# Mutating a helical minibinder against a fungal-type protein kinase domain-containing protein

The target is a fungal-type protein kinase domain-containing protein from leotiomyceta, and the sequence shown may be one domain of it.

Target sequence: MPVRQGSLFEWITKLNDTLFIQPNDEIAIKAIDEQVDHSLVTKINHNVYTYDQFKGGLLYVRGSTTAVQDEFSEILTWEDPEKGDGVVAVLSKWRTKHKETREEAKKTNVILWEVKLIDGKRKLTGQTEVEAI

Starting binder, 63 residues: QDMTPAEQMYYILFAQEMRNYRRQYDALAGDGSRRARRRREEILRKMALAEASYERNLRKFRQ

A model of the two together, with the target as the first chain:
């Protein structure tokens, strides 16, 4: 029997916190370099972004705001038991506060997180979102 | 020095923020009221803060 590496939802919850919420930028940069596949395509509403655009956007948000996660709920998870790939649907509610102007924003996202097992490690390979402000 | 694609996107988002402030500043053109002058000054201060933050954060992320 394969050794369980924790649920995909648990893995995604930790990745989301590492990338977007926790304050240590060096940890977030390491995670996007190592846990996000460079073939990543992100779709938000009608916009499509490459890995590099996703990374640049992440660095911008982290540099200009602080963030709090209000809700991160599993909607549905599918896992391929043979390949270890999967997709997790999540309801995310979060807030940002701009470091300089102090402006706040609340966001609600429904996010499909696509994960593959690559060289024995889970990597984010796709992300499709509906985002409402 | 060449910017990486991620740094290019980072700059694009910063430039959009600055253009938004410029539009707000320009929308007050021709309004001579004290309130309009105070608002324009506040916009200029926010632009300076955003620029300083951009430069500091870009250096941090380039490593």
């Amino acid at each position: 029997m394969p050794v369980r590496q924790g649920s995909l939802f648990e893995w995604i919850t930790k990745l989301n916190d590492t990338l977007f919420i926790q304050p240590n930028d060096e940890i977030a940069i390491k995670a996007i370099d190592e846990q996000v596949d460079h073939s990543l395509v992100t779709k938000i509403n009608h916009n499509v972004y490459t890995y590099d655009q996703f990374k640049g956007g992440l660095l911008y948000v982290r540099g200009s705001t602080t963030a709090v996660q209000d809700e991160f709920s599993e909607i549905l998870t599918w896992e391929d038991p043979e390949k270890g790939d999967g997709v997790v649907a999540v309801l995310s509610k979060w807030r940002t506060k701009h470091k300089e102007t102090r402006e706040e924003a609340k966001k609600t996202n429904v996010i499909l997180w696509e994960v593959k097992l690559i060289d024995g490690k889970r990597k984010l390979t796709g992300q499709t979102e509906v985002e409402a402000i | 020095q060449d910017m990486t694609p991620a740094e290019q996107m980072y700059y694009i988002l910063f430039a959009q923020e600055m253009r938004n402030y410029r539009r707000q500043y320009d929308a007050l053109a021709g309004d001579g009221s004290r309130r309009a002058r105070r608002r324009r000054e506040e916009i200029l201060r926010k632009m300076a803060l955003a620029e300083a933050s951009y430069e500091r954060n870009l250096r941090k992320f380039r490593q």

The site has two main parts: a helical stretch of the target from Asp52 to Ser64, and a strand-and-loop region carrying target His98, Glu100, Thr101 and Glu103. From the binder's first helix, Pro5 rests on target Asp52, Met9 on target Gln53 and Gly56, and Tyr10, Leu13 and Glu17 gather around target Tyr60. From its second helix, Lys46, Leu49 and Ser53 meet the strand-and-loop region, while Asn57 and Phe61 reach target Gly63.

All structures and binding effects described here are computed, and experiments would be needed to confirm them. Mutations are always in the binder, and each variant is compared with its parent, the best design up to that point.

## Met9→Asn/Glu17→Met

When Met9→Asn/Glu17→Met is introduced into the starting design, predicted binding declines. In the parent, Met9 lies against target Gln53 and Gly56, and Glu17 hydrogen-bonds to target Tyr60 and His98. The variant cannot be placed reliably on the target, so its contacts are unknown. It makes a hydrophobic position polar and a polar position hydrophobic, and either exchange could be costly. The parent is kept.

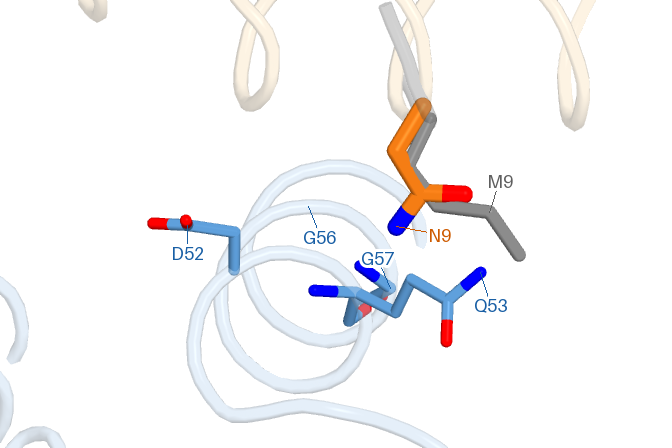
Met9→Asn, with the variant laid onto the parent's pose near target Asp52, Gln53, Gly56 and Gly57; in close-ups the old side chain is gray, the new one orange and target residues blue. Only one of the repeated predictions is pictured each time, with dashes for its possible hydrogen bonds; the description keeps to bonds found in a majority of the models.

## Ala6→Ile/Lys46→Tyr/Leu49→Phe

Predicted binding with Ala6→Ile/Lys46→Tyr/Leu49→Phe worsens. The parent's Ala6 grazes target Asp52 and Gly56, its Lys46 touches target Thr101 and forms a salt bridge with target Glu103, and its Leu49 rests on target Glu100. No dependable arrangement emerges for the variant. Added bulk or the missing positive charge may be responsible, and all three mutations are dropped.

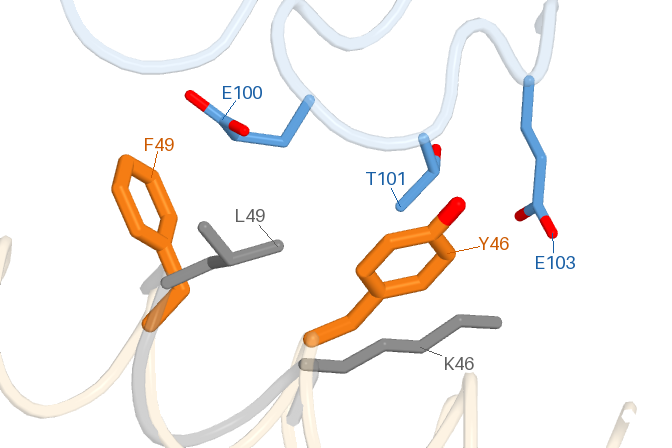
Lys46→Tyr and Leu49→Phe beside target Glu100, Thr101 and Glu103.

## Lys46→His/Phe61→Trp

The predicted effect of Lys46→His/Phe61→Trp is to improve binding. Binder His46 stays against target Thr101 but gives up the salt bridge to target Glu103. Binder Trp61 covers target Ile29, Leu59 and Gly63, as phenylalanine does, but leaves target Asp25. The larger indole ring may suit this mostly nonpolar patch, although neither mutation is tested alone. This variant becomes the parent.

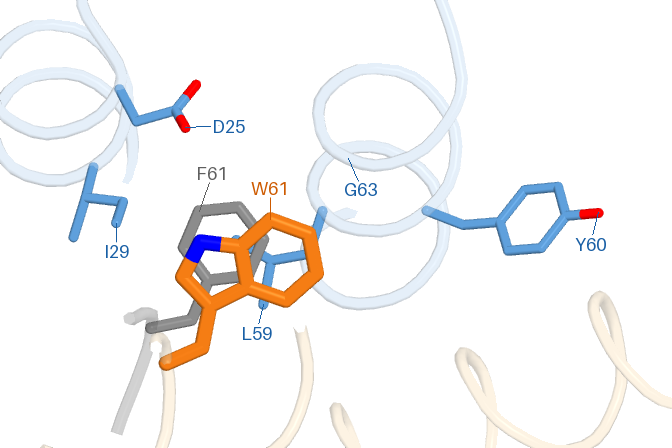
Phe61→Trp among target Asp25, Ile29, Leu59, Tyr60 and Gly63.

## Tyr10→Thr

Tyr10→Thr is flagged in the prediction as probably looser than the parent. Tyrosine spans target Leu59 and Tyr60, whereas threonine reaches only the latter. Contacts shift elsewhere too: binder Arg39 gains a salt bridge to target Glu103, for example, while binder Met9 leaves target Gly56. A short, branched side chain apparently cannot replace the broad face of a ring here, and the mutation is discarded.

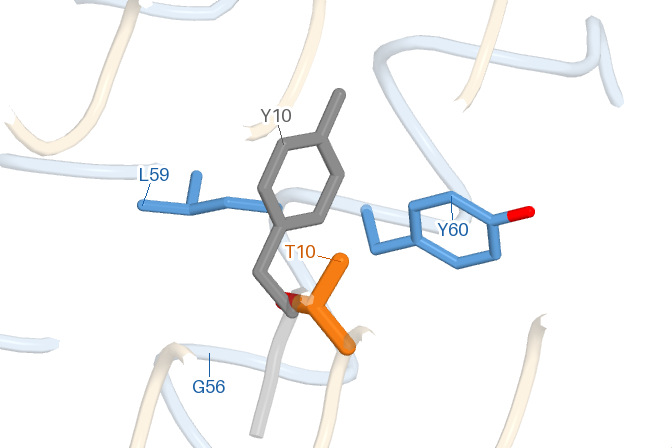
Tyr10→Thr beside target Gly56, Leu59 and Tyr60.

## Leu49→Arg

If the binder carries Leu49→Arg, it is expected to bind about as strongly as before. Both side chains lie against target Glu100, and arginine forms no salt bridge with it. Placing opposite charges near each other does not guarantee that they pair. The parent keeps Leu49.

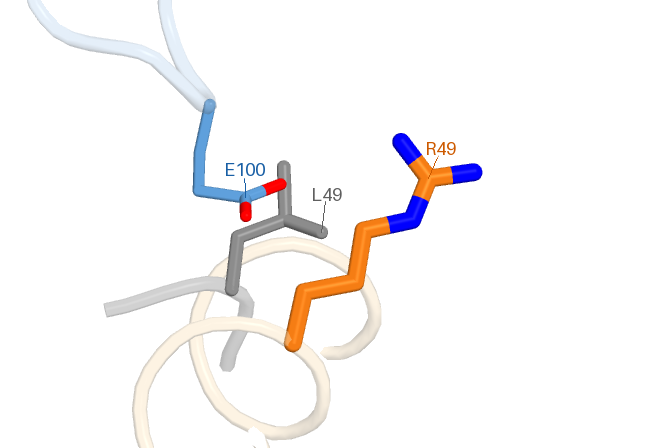
Leu49→Arg next to target Glu100.

## Glu17→Asp

Modeling suggests that, upon Glu17→Asp, the binder gains a great deal of affinity. Aspartate keeps the hydrogen bond to target Tyr60 and also packs against that residue. Binder Leu13 now reaches target Gly57, binder Phe14 meets target Tyr60, and binder Trp61 hydrogen-bonds to the backbone of target Leu59, although binder Ala6 leaves target Lys55.

Aspartate offers the same carboxylate as glutamate on a chain one methylene shorter, which plausibly lets the surrounding residues settle closer to the target. Asp17 is carried forward.

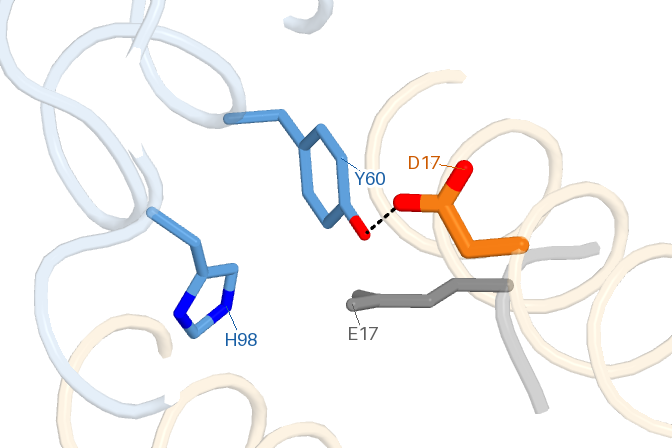
Glu17→Asp with target Tyr60 and His98.

## Ala6→Lys

When Ala6→Lys is introduced into this new parent, predicted binding declines sharply. Alanine only brushes target Asp52 and Gly56, whereas lysine presses on target Lys55 and Gly56. The hydrogen bond from binder Trp61 to the target backbone also disappears. A long, charged side chain may crowd this edge of the interface, with repulsion from target Lys55 perhaps adding to the cost. The binder keeps Ala6.

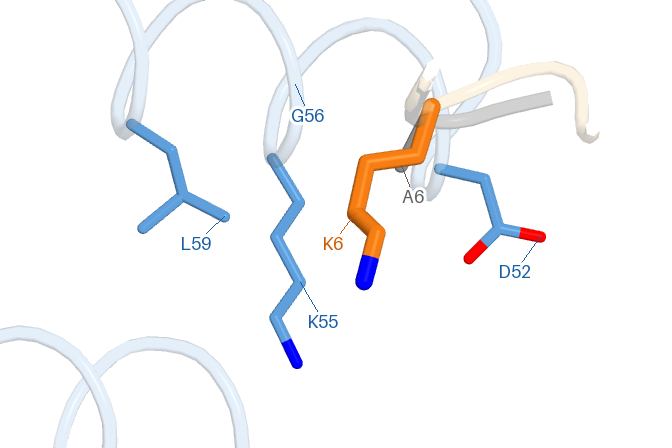
Ala6→Lys near target Asp52, Lys55, Gly56 and Leu59.

## Asp17→Glu/Asn20→Arg/Asn57→Gln

Computed binding with Asp17→Glu/Asn20→Arg/Asn57→Gln worsens greatly. In the parent, Asp17 engages target Tyr60, Asn20 has no lasting partner, and Asn57 hydrogen-bonds to the backbone of target Gly63. The variant's position on the target is too uncertain for contacts to be read. Undoing the favorable shortening at binder position 17 is the natural suspect, but this variant alone cannot establish that. The parent stands.

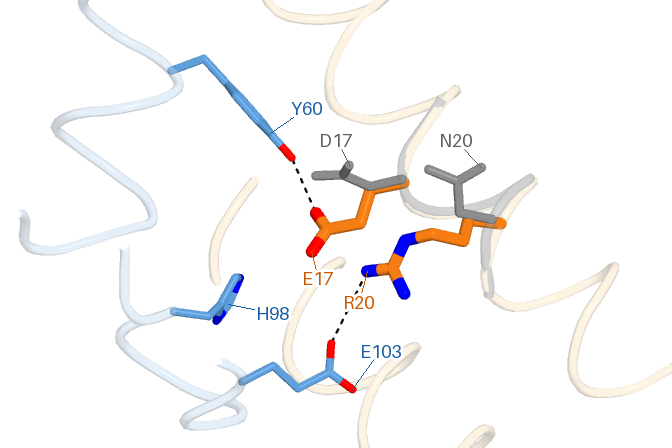
Asp17→Glu and Asn20→Arg with target Tyr60, His98 and Glu103.

## Tyr10→Phe/Asn20→Arg/Asn57→Gln

What Tyr10→Phe/Asn20→Arg/Asn57→Gln does to predicted binding is improve it. Binder Phe10 keeps a ring on target Tyr60 and touches target Gly56 in place of Leu59. Binder Arg20 forms a new salt bridge with target Glu103. Binder Gln57 loses the backbone hydrogen bond but lies across target Tyr60 and Gly63. Elsewhere, binder Met9 gains target Gly57, and binder Tyr54 meets target Tyr60 as binder Phe14 and Asp17 lose their hold on it.

The three mutations are carried forward and share the credit. Since two also appear in the preceding variant, the loss there more likely comes from Asp17→Glu, though binder position 10 differs as well.

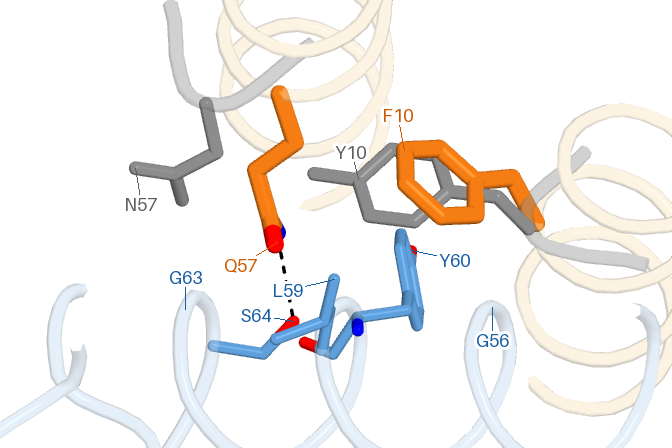
Asn57→Gln and Tyr10→Phe along target Gly56, Leu59, Tyr60, Gly63 and Ser64.

## Met9→Leu/Arg39→Tyr

Met9→Leu/Arg39→Tyr is predicted to be much looser than the parent. Leucine touches target Tyr49, Gln53 and Gly57, just as methionine does, but binder Pro5 lifts off target Asp52. Binder Arg39 has a marginal contact with target Glu103, which tyrosine does not maintain. These modest changes hardly explain so large a loss; branching at one position or lost charge at the other may matter. Neither mutation is kept.

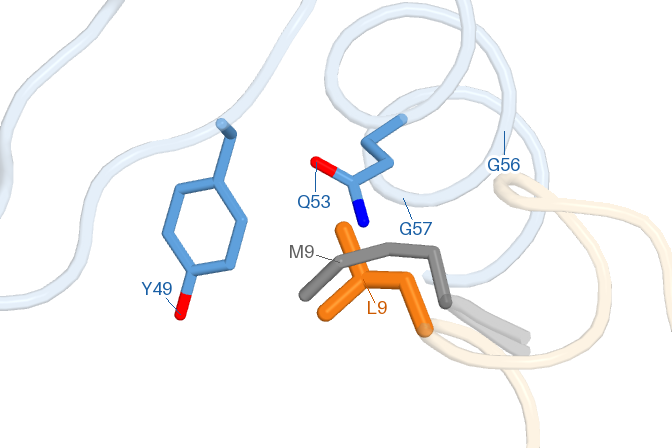
Met9→Leu against target Tyr49, Gln53, Gly56 and Gly57.

## Ala6→Lys in the Phe10/Arg20/Gln57 parent

If the present parent receives Ala6→Lys, it is expected to bind less strongly. Lysine turns alanine's glancing contact with target Gly56 into firm packing, while binder Phe10 gains target Leu59 and binder Trp61 gains target Ile29. Added contacts thus need not mean a better design. Target Lys55 is not contacted this time, so crowding fits both lysine results better than repulsion alone. The mutation is again dropped.

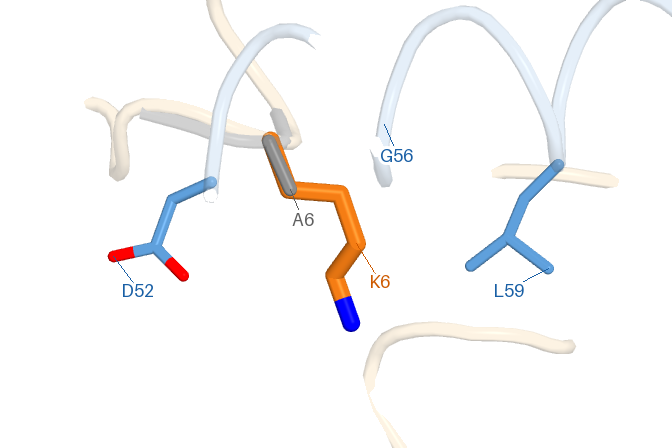
Ala6→Lys near target Asp52, Gly56 and Leu59.

## Tyr21→Asn

Modeling suggests that Tyr21→Asn costs the binder much of its affinity. In the parent, Tyr21 both lies against target Glu103 and hydrogen-bonds to it. Asparagine makes no stable contact, and a new salt bridge from binder Arg39 to the same glutamate does not compensate. Although asparagine can donate hydrogen bonds, it probably lacks the reach and nonpolar surface useful here. Tyr21 stays in the binder.

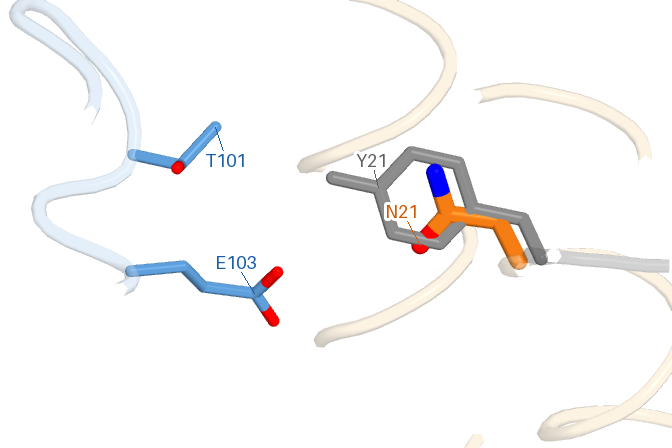
Tyr21→Asn with target Thr101 and Glu103.

## Phe14→Trp/Gln57→His

When Phe14→Trp/Gln57→His is introduced, predicted binding declines steeply. Either ring at binder position 14 only skims target Tyr60, and histidine keeps glutamine's contacts with target Tyr60 and Gly63. Binder Tyr54 loses target Tyr60, while binder Gln8 gains a hydrogen bond to target Gln53. Bulkier, stiffer side chains may disturb the fit around the target tyrosine, but the contacts leave the size of the loss unexplained. The parent is retained.

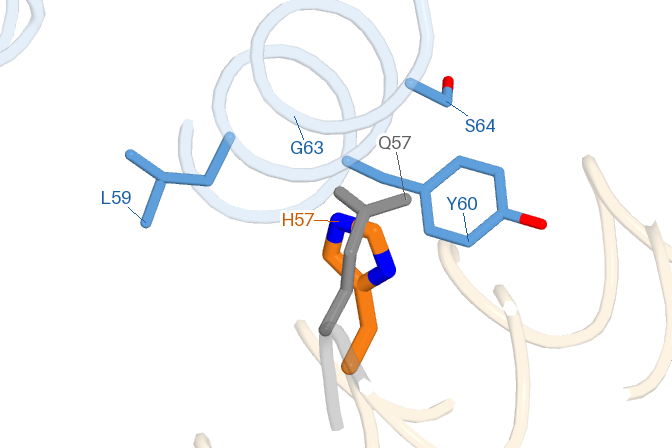
Gln57→His beside target Leu59, Tyr60, Gly63 and Ser64.

## Tyr21→Leu/His46→Met/Trp61→His

Predicted binding with Tyr21→Leu/His46→Met/Trp61→His holds about steady. The hydrogen bonds from binder Tyr21 and His46 to target Glu103 vanish: leucine just grazes that residue, while methionine still rests on it and on target Thr101. Binder His61 makes lighter contact with target Leu59 than tryptophan does.

There may be compensation, since binder Phe10 picks up target Leu59 and binder Gln8 hydrogen-bonds to target Gln53. Set beside Tyr21→Asn, the result hints that nonpolar bulk at binder position 21 matters more than the hydrogen bond. The parent is unchanged.

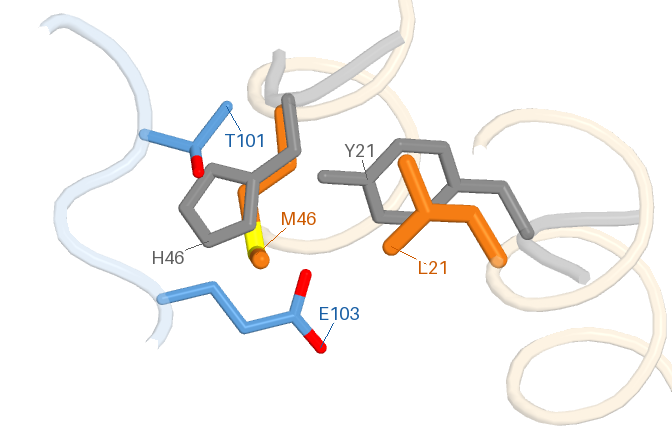
His46→Met and Tyr21→Leu beside target Thr101 and Glu103.

## Ala50→Val

Relative to the parent, Ala50→Val improves predicted binding. Alanine has no persistent contact with the target, whereas valine reaches target His98. Binder Arg39 also forms a salt bridge with target Glu103. The slightly larger nonpolar side chain probably fills a gap between the binder's second helix and the target strand. This variant becomes the parent.

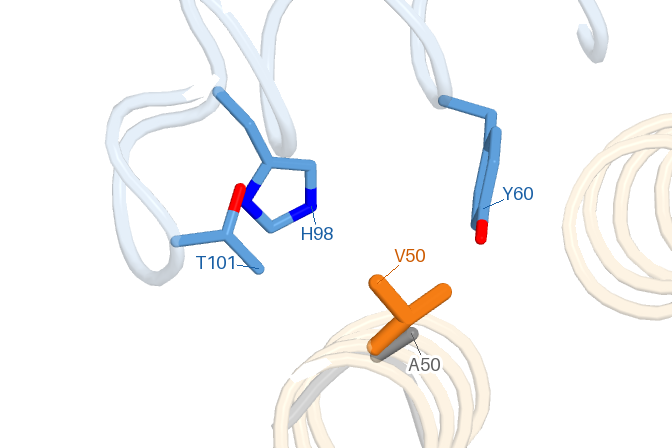
Ala50→Val with target Tyr60, His98 and Thr101.

## Met9→Ile

The prediction flags Met9→Ile as probably looser than the parent. Methionine extends across target Tyr49, Gln53, Gly56 and Gly57. Isoleucine loses the glycines, and binder Leu13 also leaves target Gly57. Glycines expose the backbone of a helix, and a flexible, unbranched side chain can probably follow that surface better than a branched one, consistent with the earlier leucine variant. The binder keeps Met9.

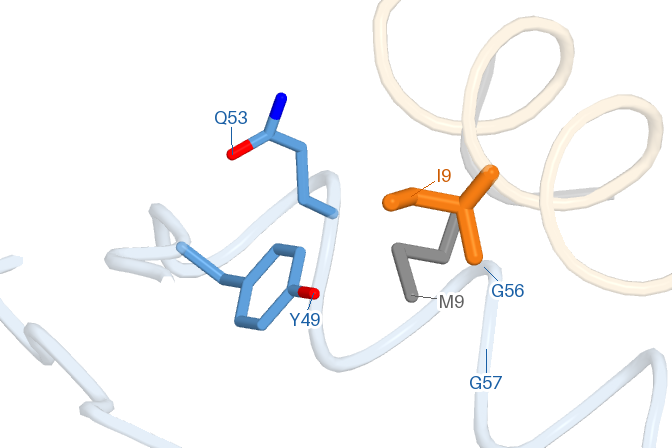
Met9→Ile against target Tyr49, Gln53, Gly56 and Gly57.

## Met3→Leu/Ala6→Lys

If the binder is changed by Met3→Leu/Ala6→Lys, it is predicted to bind less strongly. Binder position 3 sits in a loop and holds no contact in either form. Lysine again presses on target Gly56. Although binder Phe10 gains target Leu59, binder Met9 loses target Gly57 and binder Arg20 loses its salt bridge to target Glu103. Lysine is the likelier cause, given its behavior alone, and neither mutation is kept.

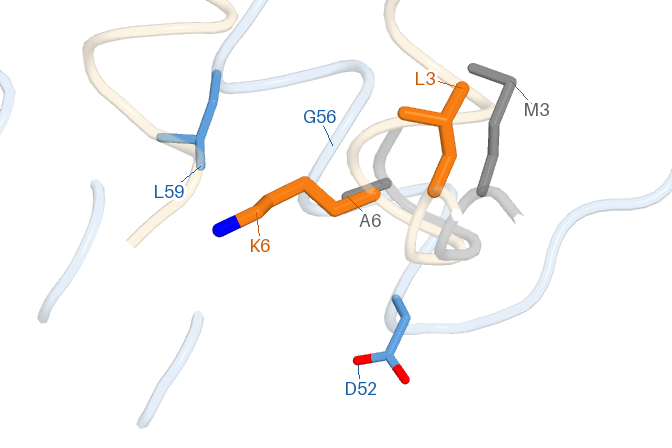
Ala6→Lys and Met3→Leu, with target Asp52, Gly56 and Leu59.

## Met9→Asp

Modeling suggests that, upon Met9→Asp, the binder suffers a large loss of affinity. Aspartate still touches target Tyr49 and Gln53, but trades methionine's packing on target Gly56 and Gly57 for a hydrogen bond to the latter's backbone. Binder Pro5 also leaves target Asp52. The new bond probably cannot repay the cost of stripping water from a carboxylate. The parent stands.

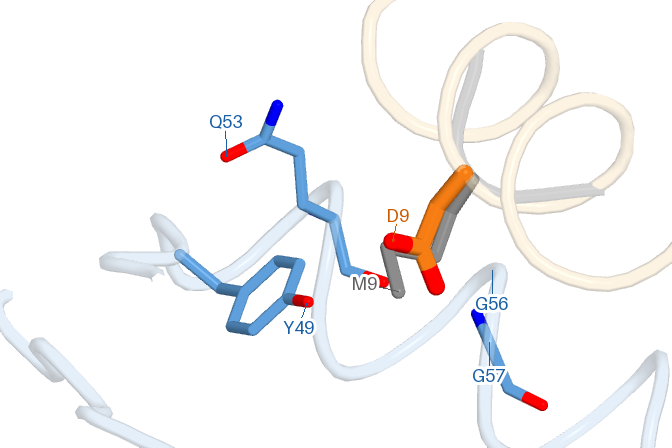
Met9→Asp against target Tyr49, Gln53, Gly56 and Gly57.

## Glu41→Ala

When Glu41→Ala is introduced, predicted binding holds roughly steady. Neither side chain at this position in the binder's second helix engages the target, which is consistent with the lack of effect. The mutation is not adopted.

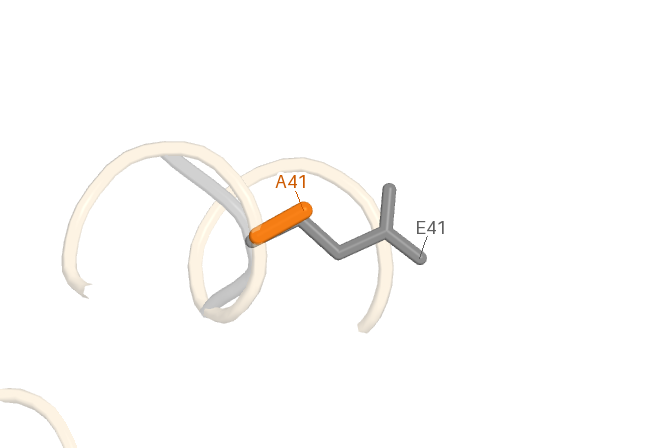
Glu41→Ala, with no target residue close enough to be drawn.

## The resulting design

The best design overall carries Tyr10→Phe/Glu17→Asp/Asn20→Arg/Lys46→His/Ala50→Val/Asn57→Gln/Phe61→Trp. It is predicted to bind far better than the starting design, and its interface is modeled with confidence.

Its sequence: QDMTPAEQMFYILFAQDMRRYRRQYDALAGDGSRRARRRREEILRHMALVEASYERQLRKWRQ

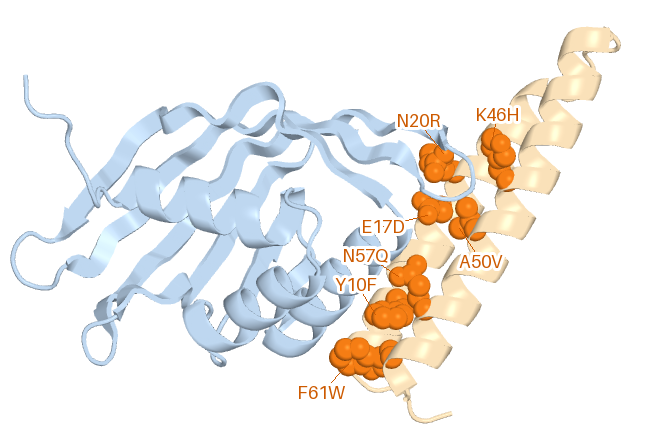
The whole final complex, with the target pale blue, the binder pale orange and the side chains that differ from the start as orange spheres.

## What this target wants from a binder

Along the target's helical stretch, the predictions favor close, mostly nonpolar packing. Methionine is preferred at binder position 9, where it lies over target Tyr49, Gln53, Gly56 and Gly57. An aromatic ring is preferred at binder position 10, joining binder Leu13, Tyr54 and Gln57 around target Tyr60. Binder position 17 favors aspartate over glutamate, even though its direct contact does not persist in the final design. Binder Pro5 and Trp61 flank this patch, on target Asp52 and Leu59 respectively.

At the strand-and-loop region, the predictions favor valine over alanine at binder position 50, against target His98, and a sizable, largely nonpolar residue such as tyrosine at binder position 21. The best design also complements the local negative charge: binder Arg20, Arg39 and His46 engage target Glu103, and binder Arg56 pairs with target Glu100. The separate worth of these polar contacts is untested.

The predictions disfavor lysine at binder position 6, branched or acidic side chains at 9, and small polar ones at 10 or 21. Arginine at binder position 49 and alanine at 41 are tolerated but bring no predicted gain.